Researcher: The target is a tetratricopeptide repeat protein from Actinomycetes: MPLLKKVLTDRVRLLGDEHPDTLTSRANLAAAYWQAGRTNDAIPLLKKVLTDRVRLLGDEHPNTLTSRANLAAAYWQAGRTNDAITLLKKVLTDRVRLLGDEHPDTVAAARVLGVWRAAA

The starting nanobody, numbered sequentially, is: QVQLVESGGGLVQAGGSLRLSCAASRSDFRVYLWGWYRQAPGKQRELVADILSSGTTNYADSVKGRFTIARDNAKNTAYLQMNSLKPEDTAVYYCNADDLREIDGNLWGQGTQVTVSS

Predicted starting complex, target first:
């Protein structure tokens, strides 16, 4: 955790807030928070990464879809089940169109959506 | 207003078979993802099977090899063929239909009871 925070701080300073490597560092720090169960610390970072990737890469870029899926997972863990399902449905919809039904990422998103709808 | 109509439930002995059907009431509600869910008394609802428009399927481990999901796009209908039924398959079964193009394009059926006697 401390090393990931340092890398992010250094990349913001050296490369700027919206540089692709800075966004990756922010996503990595968010993942570490999420894995540690610190979901409320992860969500603001994930929202920032998603917002910037939508603007810089477009709504349907693979990295943007990954960012949206990660935010959905964080919302689910935080008990924000409707927000989580809405985001994951958008990820699934885009993956179906871009990758097709049989792609492993599409199948995985459909499976998670079904599990979340069952529990919600 | 689109509604899902489930049918085909009932009472069956262990080892028997049933076929559930779920039809969307309007043809302009084009279902992309069909799902079957079940909820036994006192248990949480679980996903049983789903099918994408291409025919790609997914099954819960507890039903693999015994249940088959299918779809008929011309009739806007999904089916769940349930073979080798066990008492633990006893539940209310719900269909779910999603057109994936609209946020509110997700609908639930009202459920059909399946009871498997020993």
């Amino acid at each position: 955790m401390p090393l990931l925070k340092k890398v992010l701080t250094d990349r913001v300073r050296l490369l700027g807030d919206e540089h692709p490597d800075t966004l990756t560092s922010r996503a990595n720090l968010a993942a570490a928070y999420w894995q540690a169960g610190r979901t409320n610390d992860a969500i603001p970072l994930l929202k920032k990464v998603l917002t910037d990737r939508v603007r810089l890469l477009g709504d349907e870029h693979p990295n943007t879809l990954t960012s949206r899926a990660n935010l959905a997972a964080a919302y689910w863990q935080a008990g924000r089940t409707n927000d989580a399902i809405t985001l994951l449905k958008k990820v699934l919809t885009d993956r179906v169109r871009l990758l097709g039904d049989e792609h492993p990422d599409t199948v995985a998103a459909a499976r998670v959506l079904g599990v979340w709808r069952a529990a919600a | 207003q689109v509604q899902l109509v489930e049918s085909g439930g009932g009472l069956v002995q262990a080892g028997g078979s049933l076929r559930l059907s779920c039809a969307a009431s309007r043809s302009d509600f084009r279902v992309y993802l069909w799902g079957w869910y079940r909820q036994a008394p006192g248990k949480q609802r679980e996903l049983v099977a789903d099918i994408l428009s291409s025919g790609t399927t997914n099954y819960a481990d507890s039903v693999k090899g015994r249940f088959t999901i299918a779809r008929d796009n011309a009739k806007n209908t999904a089916y769940l063929q349930m073979n080798s039924l066990k008492p633990e398959d006893t539940a209310v079964y719900y269909c779910n239909a999603d057109d994936l193009r609209e946020i509110d394009g997700n609908l639930w059926g009202q459920g059909t009871q399946v009871t498997v006697s020993s």

Modeller: All structures and binding effects here are computed, not measured, and may be mistaken.

Researcher: What happens with glutamate in place of the binder's Thr56 and tyrosine in place of Gly105?

Modeller: Predicted affinity decreases sharply. Thr56 grazes target Asp101, Glu102 and Val107, and Gly105 grazes target Lys89. The variant has no reliable pose, so charge repulsion and crowding are only guesses. The starting design remains the reference, our best so far.

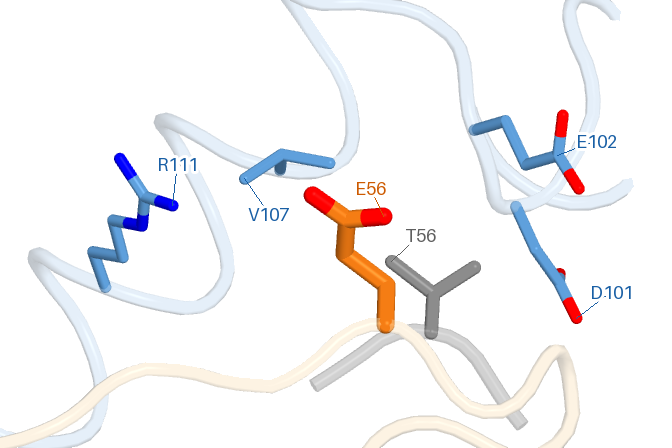
Glutamate in place of Thr56 near target Asp101, Glu102 and Val107, with the old side chain gray, the new orange and target residues blue. These views use one predicted model apiece and draw its polar contacts as dashes; only those that persist from model to model count as bonds in the text.

Researcher: And tyrosine in place of Asn58, in CDR2?

Modeller: This variant is predicted to bind better and becomes the reference. Asn58 hardly reaches target Arg111, whereas tyrosine rests against it, probably because a broad ring suits arginine's long side chain and flat tip.

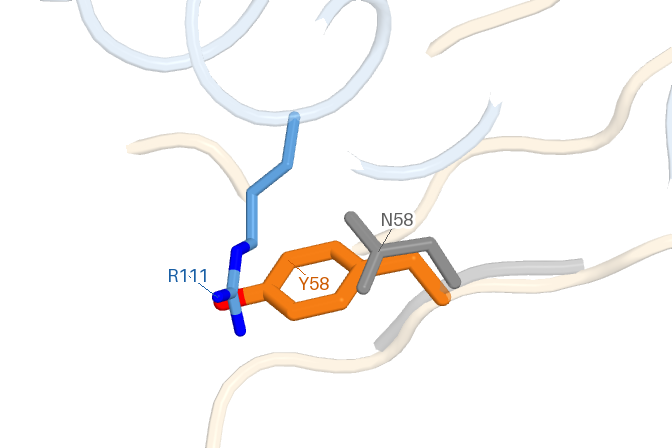
Tyrosine in place of Asn58, with target Arg111.

Researcher: Glycine in place of Leu52, in the same loop?

Modeller: The modelled interaction gets much weaker. Leucine lies against target Asp101, which glycine scarcely touches. Binder Asp50 gains a salt bridge to target Arg111, but that apparently cannot offset the lost packing and perhaps a looser loop.

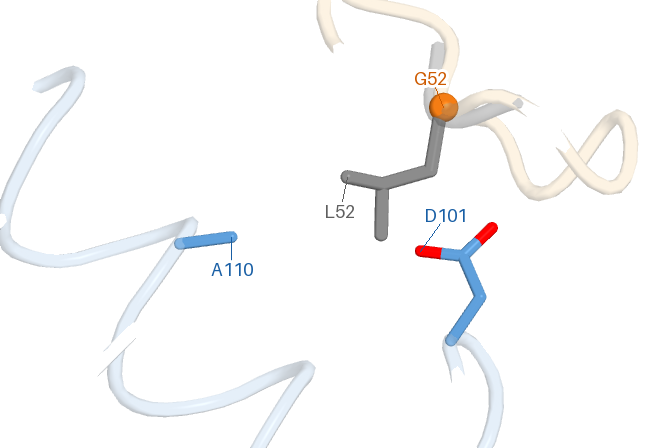
Glycine in place of Leu52, with target Asp101 and Ala110.

Researcher: What about glutamine in place of Asp50 and aspartate in place of Asn106?

Modeller: Predicted affinity is essentially unchanged, so neither is kept. Gln50 adds a hydrogen bond to the backbone of target Ala110, and Asp106 a salt bridge to target Arg117. These bonds may only repay the cost of displacing water.

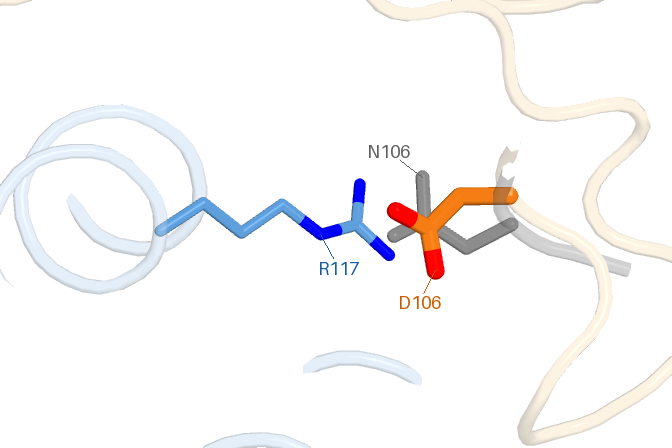
Aspartate in place of Asn106, with target Arg117.

Researcher: Histidine in place of Tyr32, asparagine in place of Leu52, threonine in place of Ser54 and alanine in place of Leu100?

Modeller: The combination greatly underperforms in silico. His32 preserves tyrosine's contacts, but positions 52 and 54 largely let go of target Asp101. Ala100 keeps a backbone bond to target Thr93 while losing the packing against Lys89 and Leu92. Any of these losses could contribute.

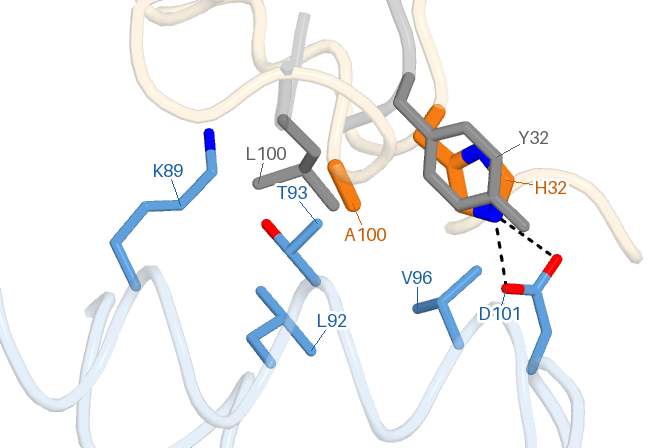
Alanine in place of Leu100 and histidine in place of Tyr32, with target Lys89, Leu92, Val96 and Asp101.

Researcher: Threonine in place of Asp28, with asparagine in place of Tyr58?

Modeller: Predicted affinity decreases. Position 28 makes no lasting target contact either way. Asn58 hydrogen-bonds to target Arg111, but giving up the ring's packing is the likely cost, since this reverses the earlier gain.

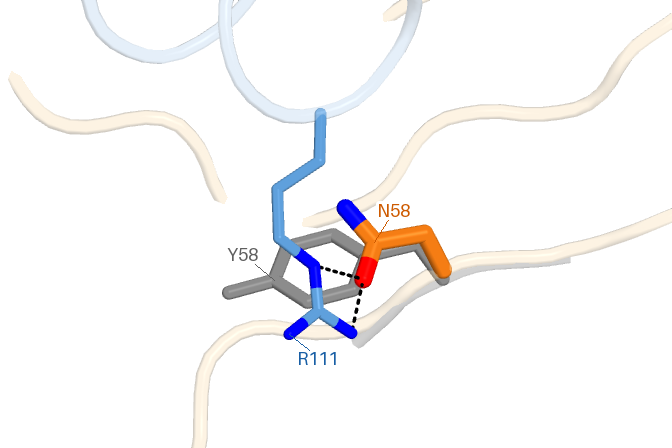
Asparagine in place of Tyr58, with target Arg111.

Researcher: Isoleucine in place of Leu33, valine in place of Ser54, tyrosine in place of Asp98 and proline in place of Ile103?

Modeller: These are predicted to destabilize the complex severely, and no dependable pose emerges. In the reference, Asp98 in CDR3 forms salt bridges with target Lys89 and Arg117, and Ser54 hydrogen-bonds to target Asp101. Removing that charge and hydroxyl may hurt, as may constraining the loop with proline.

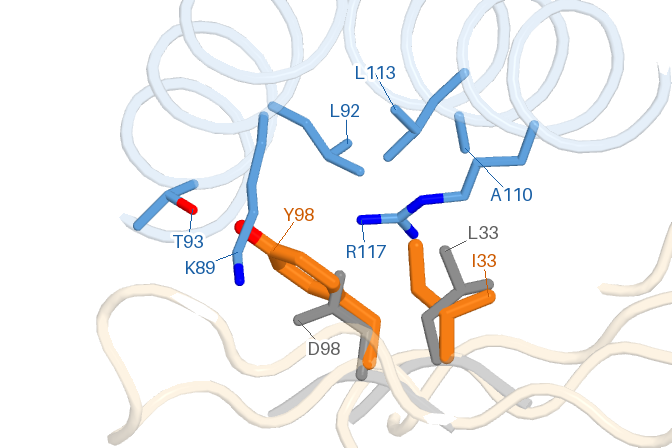
Tyrosine in place of Asp98 and isoleucine in place of Leu33, overlaid on the reference pose, with target Lys89, Leu92 and Arg117.

Researcher: What does phenylalanine in place of Tyr32, in CDR1, do alone?

Modeller: It is predicted to bind worse. Tyrosine sits against target Val96 and Asp101 and hydrogen-bonds to the latter. Phenylalanine lacks only the hydroxyl yet holds no steady contact, suggesting that this bond anchors the ring.

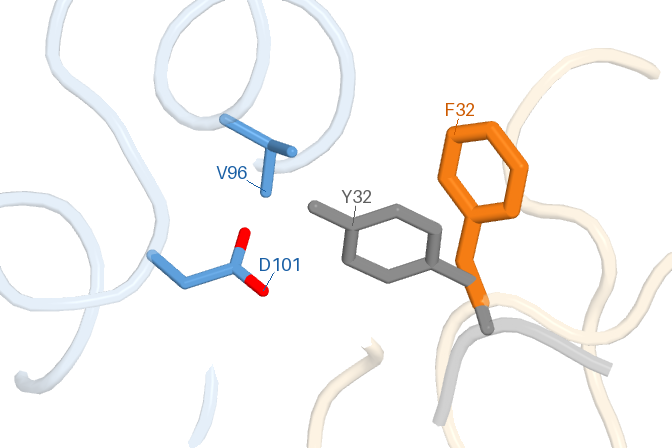
Phenylalanine in place of Tyr32, with target Val96 and Asp101.

Researcher: Glycine in place of Leu33 and threonine in place of Asp98?

Modeller: The modelled interaction gets far weaker, and the pose is uncertain. Leu33 only brushes the target but may support its own loop, while neutral threonine cannot reproduce the salt bridges to target Lys89 and Arg117.

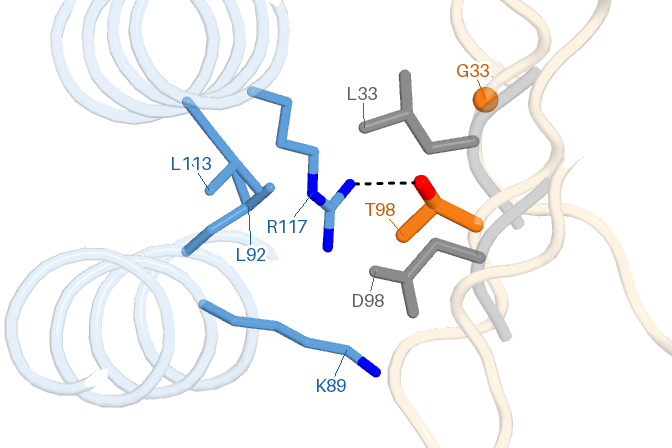
Threonine in place of Asp98 and glycine in place of Leu33, with target Lys89, Leu92 and Arg117.

Researcher: Glutamate in place of Asp50, serine in place of Tyr58, and tyrosine in place of both Asp98 and Leu100?

Modeller: Predicted affinity decreases steeply. The mutations remove the acid between target Lys89 and Arg117, the ring on Arg111 and the leucine against Leu92. Without a trustworthy pose, the contacts cannot say which matters most.

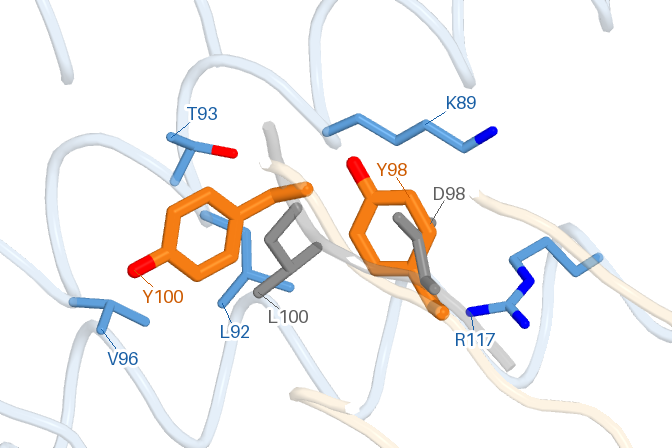
Tyrosine in place of both Leu100 and Asp98, with target Lys89, Leu92 and Arg117.

Researcher: Arginine in place of Ser54 and aspartate in place of Leu100?

Modeller: This pair is predicted to bind much worse. Arg54 keeps the backbone bond to target Asp101 but loses serine's side-chain bond. Asp100 leaves target Lys89 and Leu92, plausibly because a charge suits that greasy patch poorly. Binder Tyr32 also shifts off target Val96 and Asp101.

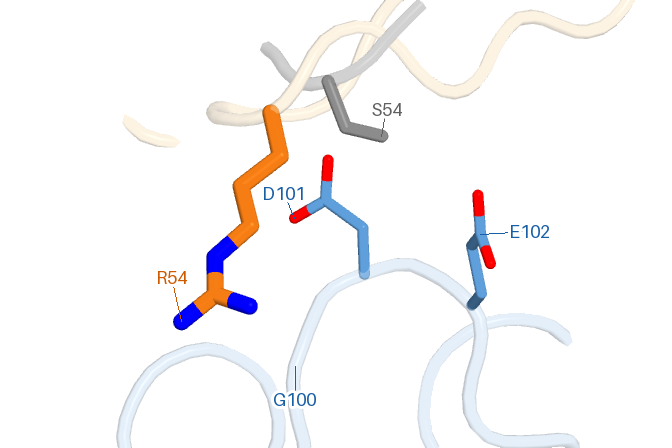
Arginine in place of Ser54, with target Asp101 and Glu102.

Researcher: Leucine in place of Tyr32 and tyrosine in place of Asn96?

Modeller: The variant underperforms in silico. Tyr96 gains packing and a hydrogen bond with target Arg117, and Leu32 meets target Leu92, Thr93 and Val96. However, Tyr32's bond to target Asp101 and binder Leu100's packing disappear, which may outweigh those gains.

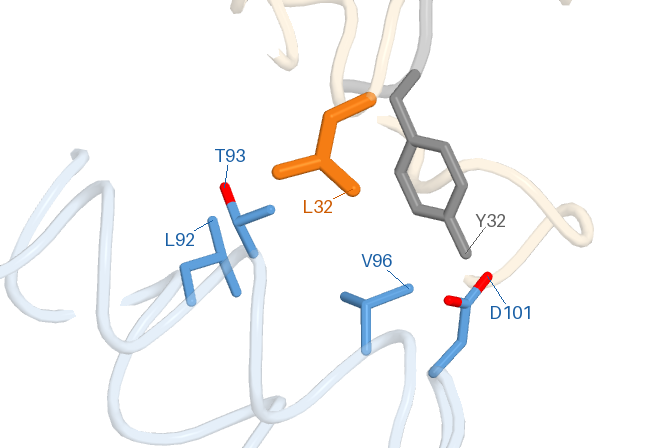
Leucine in place of Tyr32, with target Leu92, Thr93, Val96 and Asp101.

Researcher: Lysine in place of Ser53 and serine in place of Gly105?

Modeller: Together they are predicted to stabilize the complex, and both enter the reference. Lys53 retains the backbone bond to target Asp101 and may complement its charge. Ser105 and the backbone of binder Ile103 gain hydrogen bonds to target Lys89. Either mutation could be responsible.

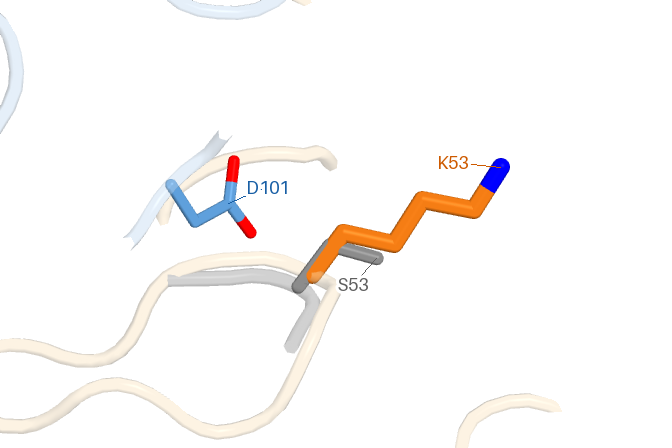
Lysine in place of Ser53, with target Asp101.

Researcher: Asparagine in place of Leu52 and glutamate in place of Asp98?

Modeller: The modelled interaction gets weaker. Glu98 keeps both salt bridges and reaches target Leu113. Asn52 bonds to the backbone of target Asp101, but leucine's packing goes, as do the backbone bonds from binder Lys53 and Ser54. That suggests a disturbed CDR2, though the longer acid may contribute.

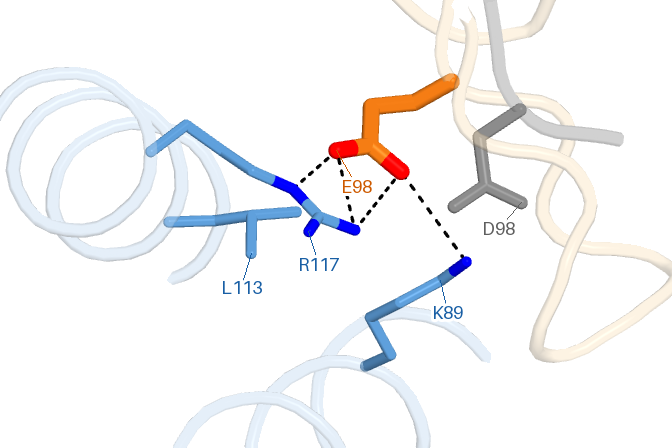
Glutamate in place of Asp98, with target Lys89, Leu113 and Arg117.

Researcher: Glutamine in place of Asp50, asparagine in place of Tyr58, serine in place of the binder's Glu102 and arginine in place of Ile103?

Modeller: Predicted affinity increases, making this the reference. Gln50 hydrogen-bonds to the backbone of target Ala110 and Arg111, and Asn58 still lies against Arg111. Ser102 and Arg103 keep the backbone bonds to target Lys89, and Arg103 adds packing against target Thr86. Gln50 and Asn58 appear earlier without a gain, so the credit belongs to the set.

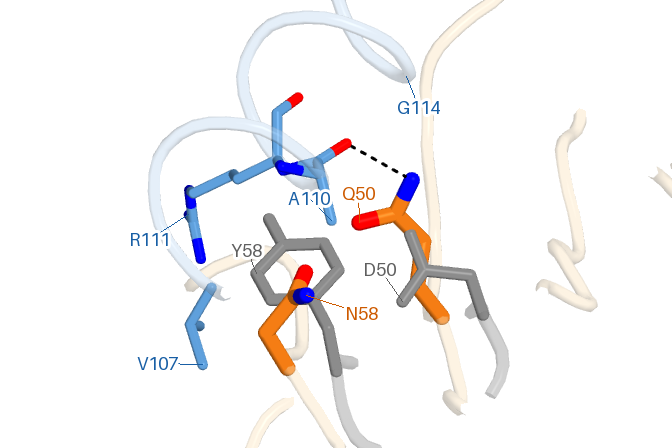
Glutamine in place of Asp50 and asparagine in place of Tyr58, with target Ala110 and Arg111.

Researcher: Arginine in place of Ser54, aspartate in place of Asn58, glycine in place of Asn96 and tryptophan in place of Leu100?

Modeller: This underperforms heavily in silico. Asp58 gains a salt bridge to target Arg111, but Trp100, perhaps too bulky, loses leucine's fit against target Lys89, Leu92 and Val96. As in the other Arg54 variant, positions 32 and 54 lose their side-chain bonds to target Asp101.

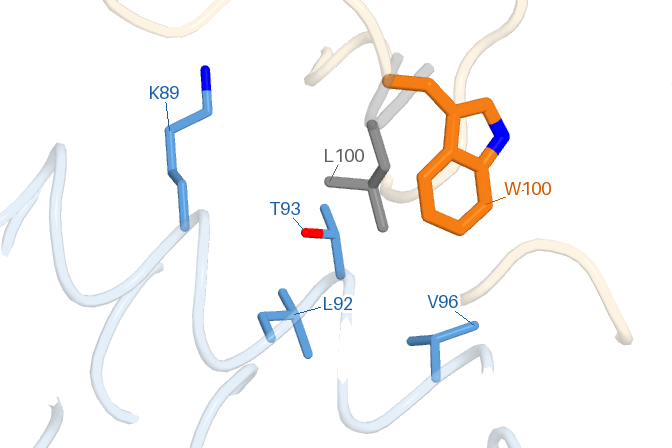
Tryptophan in place of Leu100, with target Lys89, Leu92, Thr93 and Val96.

Researcher: Asparagine in place of Ser54 and serine in place of Asp98?

Modeller: The pair is predicted to bind worse. Asn54 moves its side-chain bond from target Asp101 to target Glu102. Ser98 offers a hydrogen bond to target Arg117, probably a poor substitute for aspartate's salt bridges.

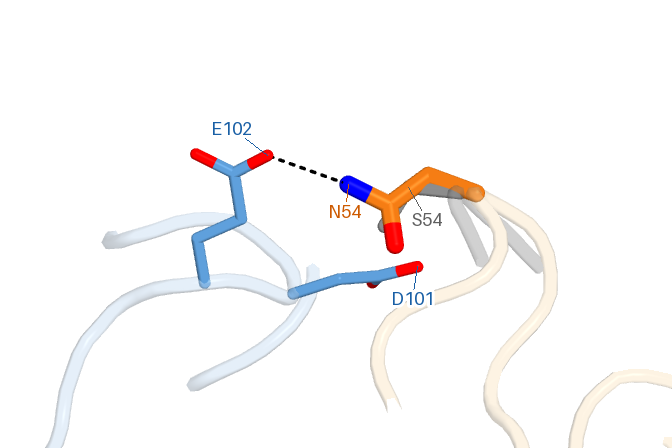
Asparagine in place of Ser54, with target Asp101 and Glu102.

Researcher: And glutamine in place of Leu100?

Modeller: That is predicted to destabilize the complex. Leucine nestles against target Lys89, Leu92 and Val96, while glutamine finds no lasting contact. Their sizes are similar, so the patch seems to prefer a nonpolar partner.

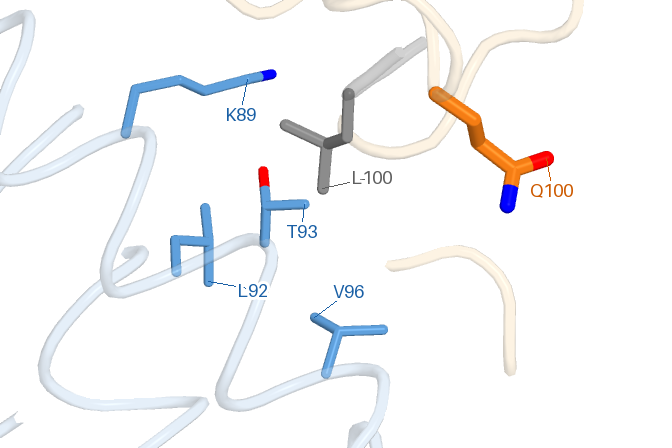
Glutamine in place of Leu100, with target Lys89, Leu92 and Val96.

Researcher: Which design is best overall?

Modeller: The one carrying Gln50, Lys53, Ser102, Arg103 and Ser105, with position 58 back at asparagine. It has a confidently modelled interface and is predicted to bind far better than the start: QVQLVESGGGLVQAGGSLRLSCAASRSDFRVYLWGWYRQAPGKQRELVAQILKSGTTNYADSVKGRFTIARDNAKNTAYLQMNSLKPEDTAVYYCNADDLRSRDSNLWGQGTQVTVSS

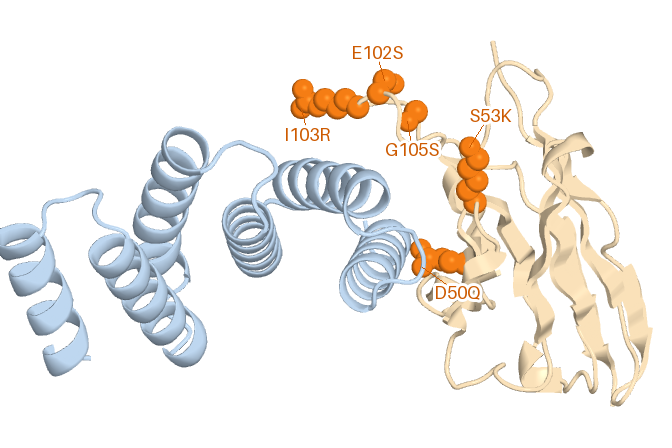
The final complex, with the target pale blue, the binder pale orange and side chains that differ from the start as orange spheres.

Researcher: What does this target want from a binder?

Modeller: The predictions favor surrounding target Asp101 with a hydroxyl-bearing ring at binder position 32, leucine at 52 and a small hydrogen-bond donor at 54. In CDR3, they favor leucine at 100 against target Lys89, Leu92 and Val96, and an acid at 98 between target Lys89 and Arg117. Single mutations support Tyr32, Leu52 and Leu100, while the case for Ser54 and Asp98 rests on combinations.

Around that core, they favor hydrogen bonds from positions 102, 103 and 105 to target Lys89, and contact from 50 and 58 with target Ala110 and Arg111. Framework residues Tyr37, Arg45, Leu47 and Trp108, never varied, cover target Gly114, Arg117 and Ala118.

The predictions argue against shrinking either core leucine, making position 100 polar or bulky, dropping Tyr32's hydroxyl or neutralizing Asp98. In these variants, new contacts elsewhere do not make up for such losses.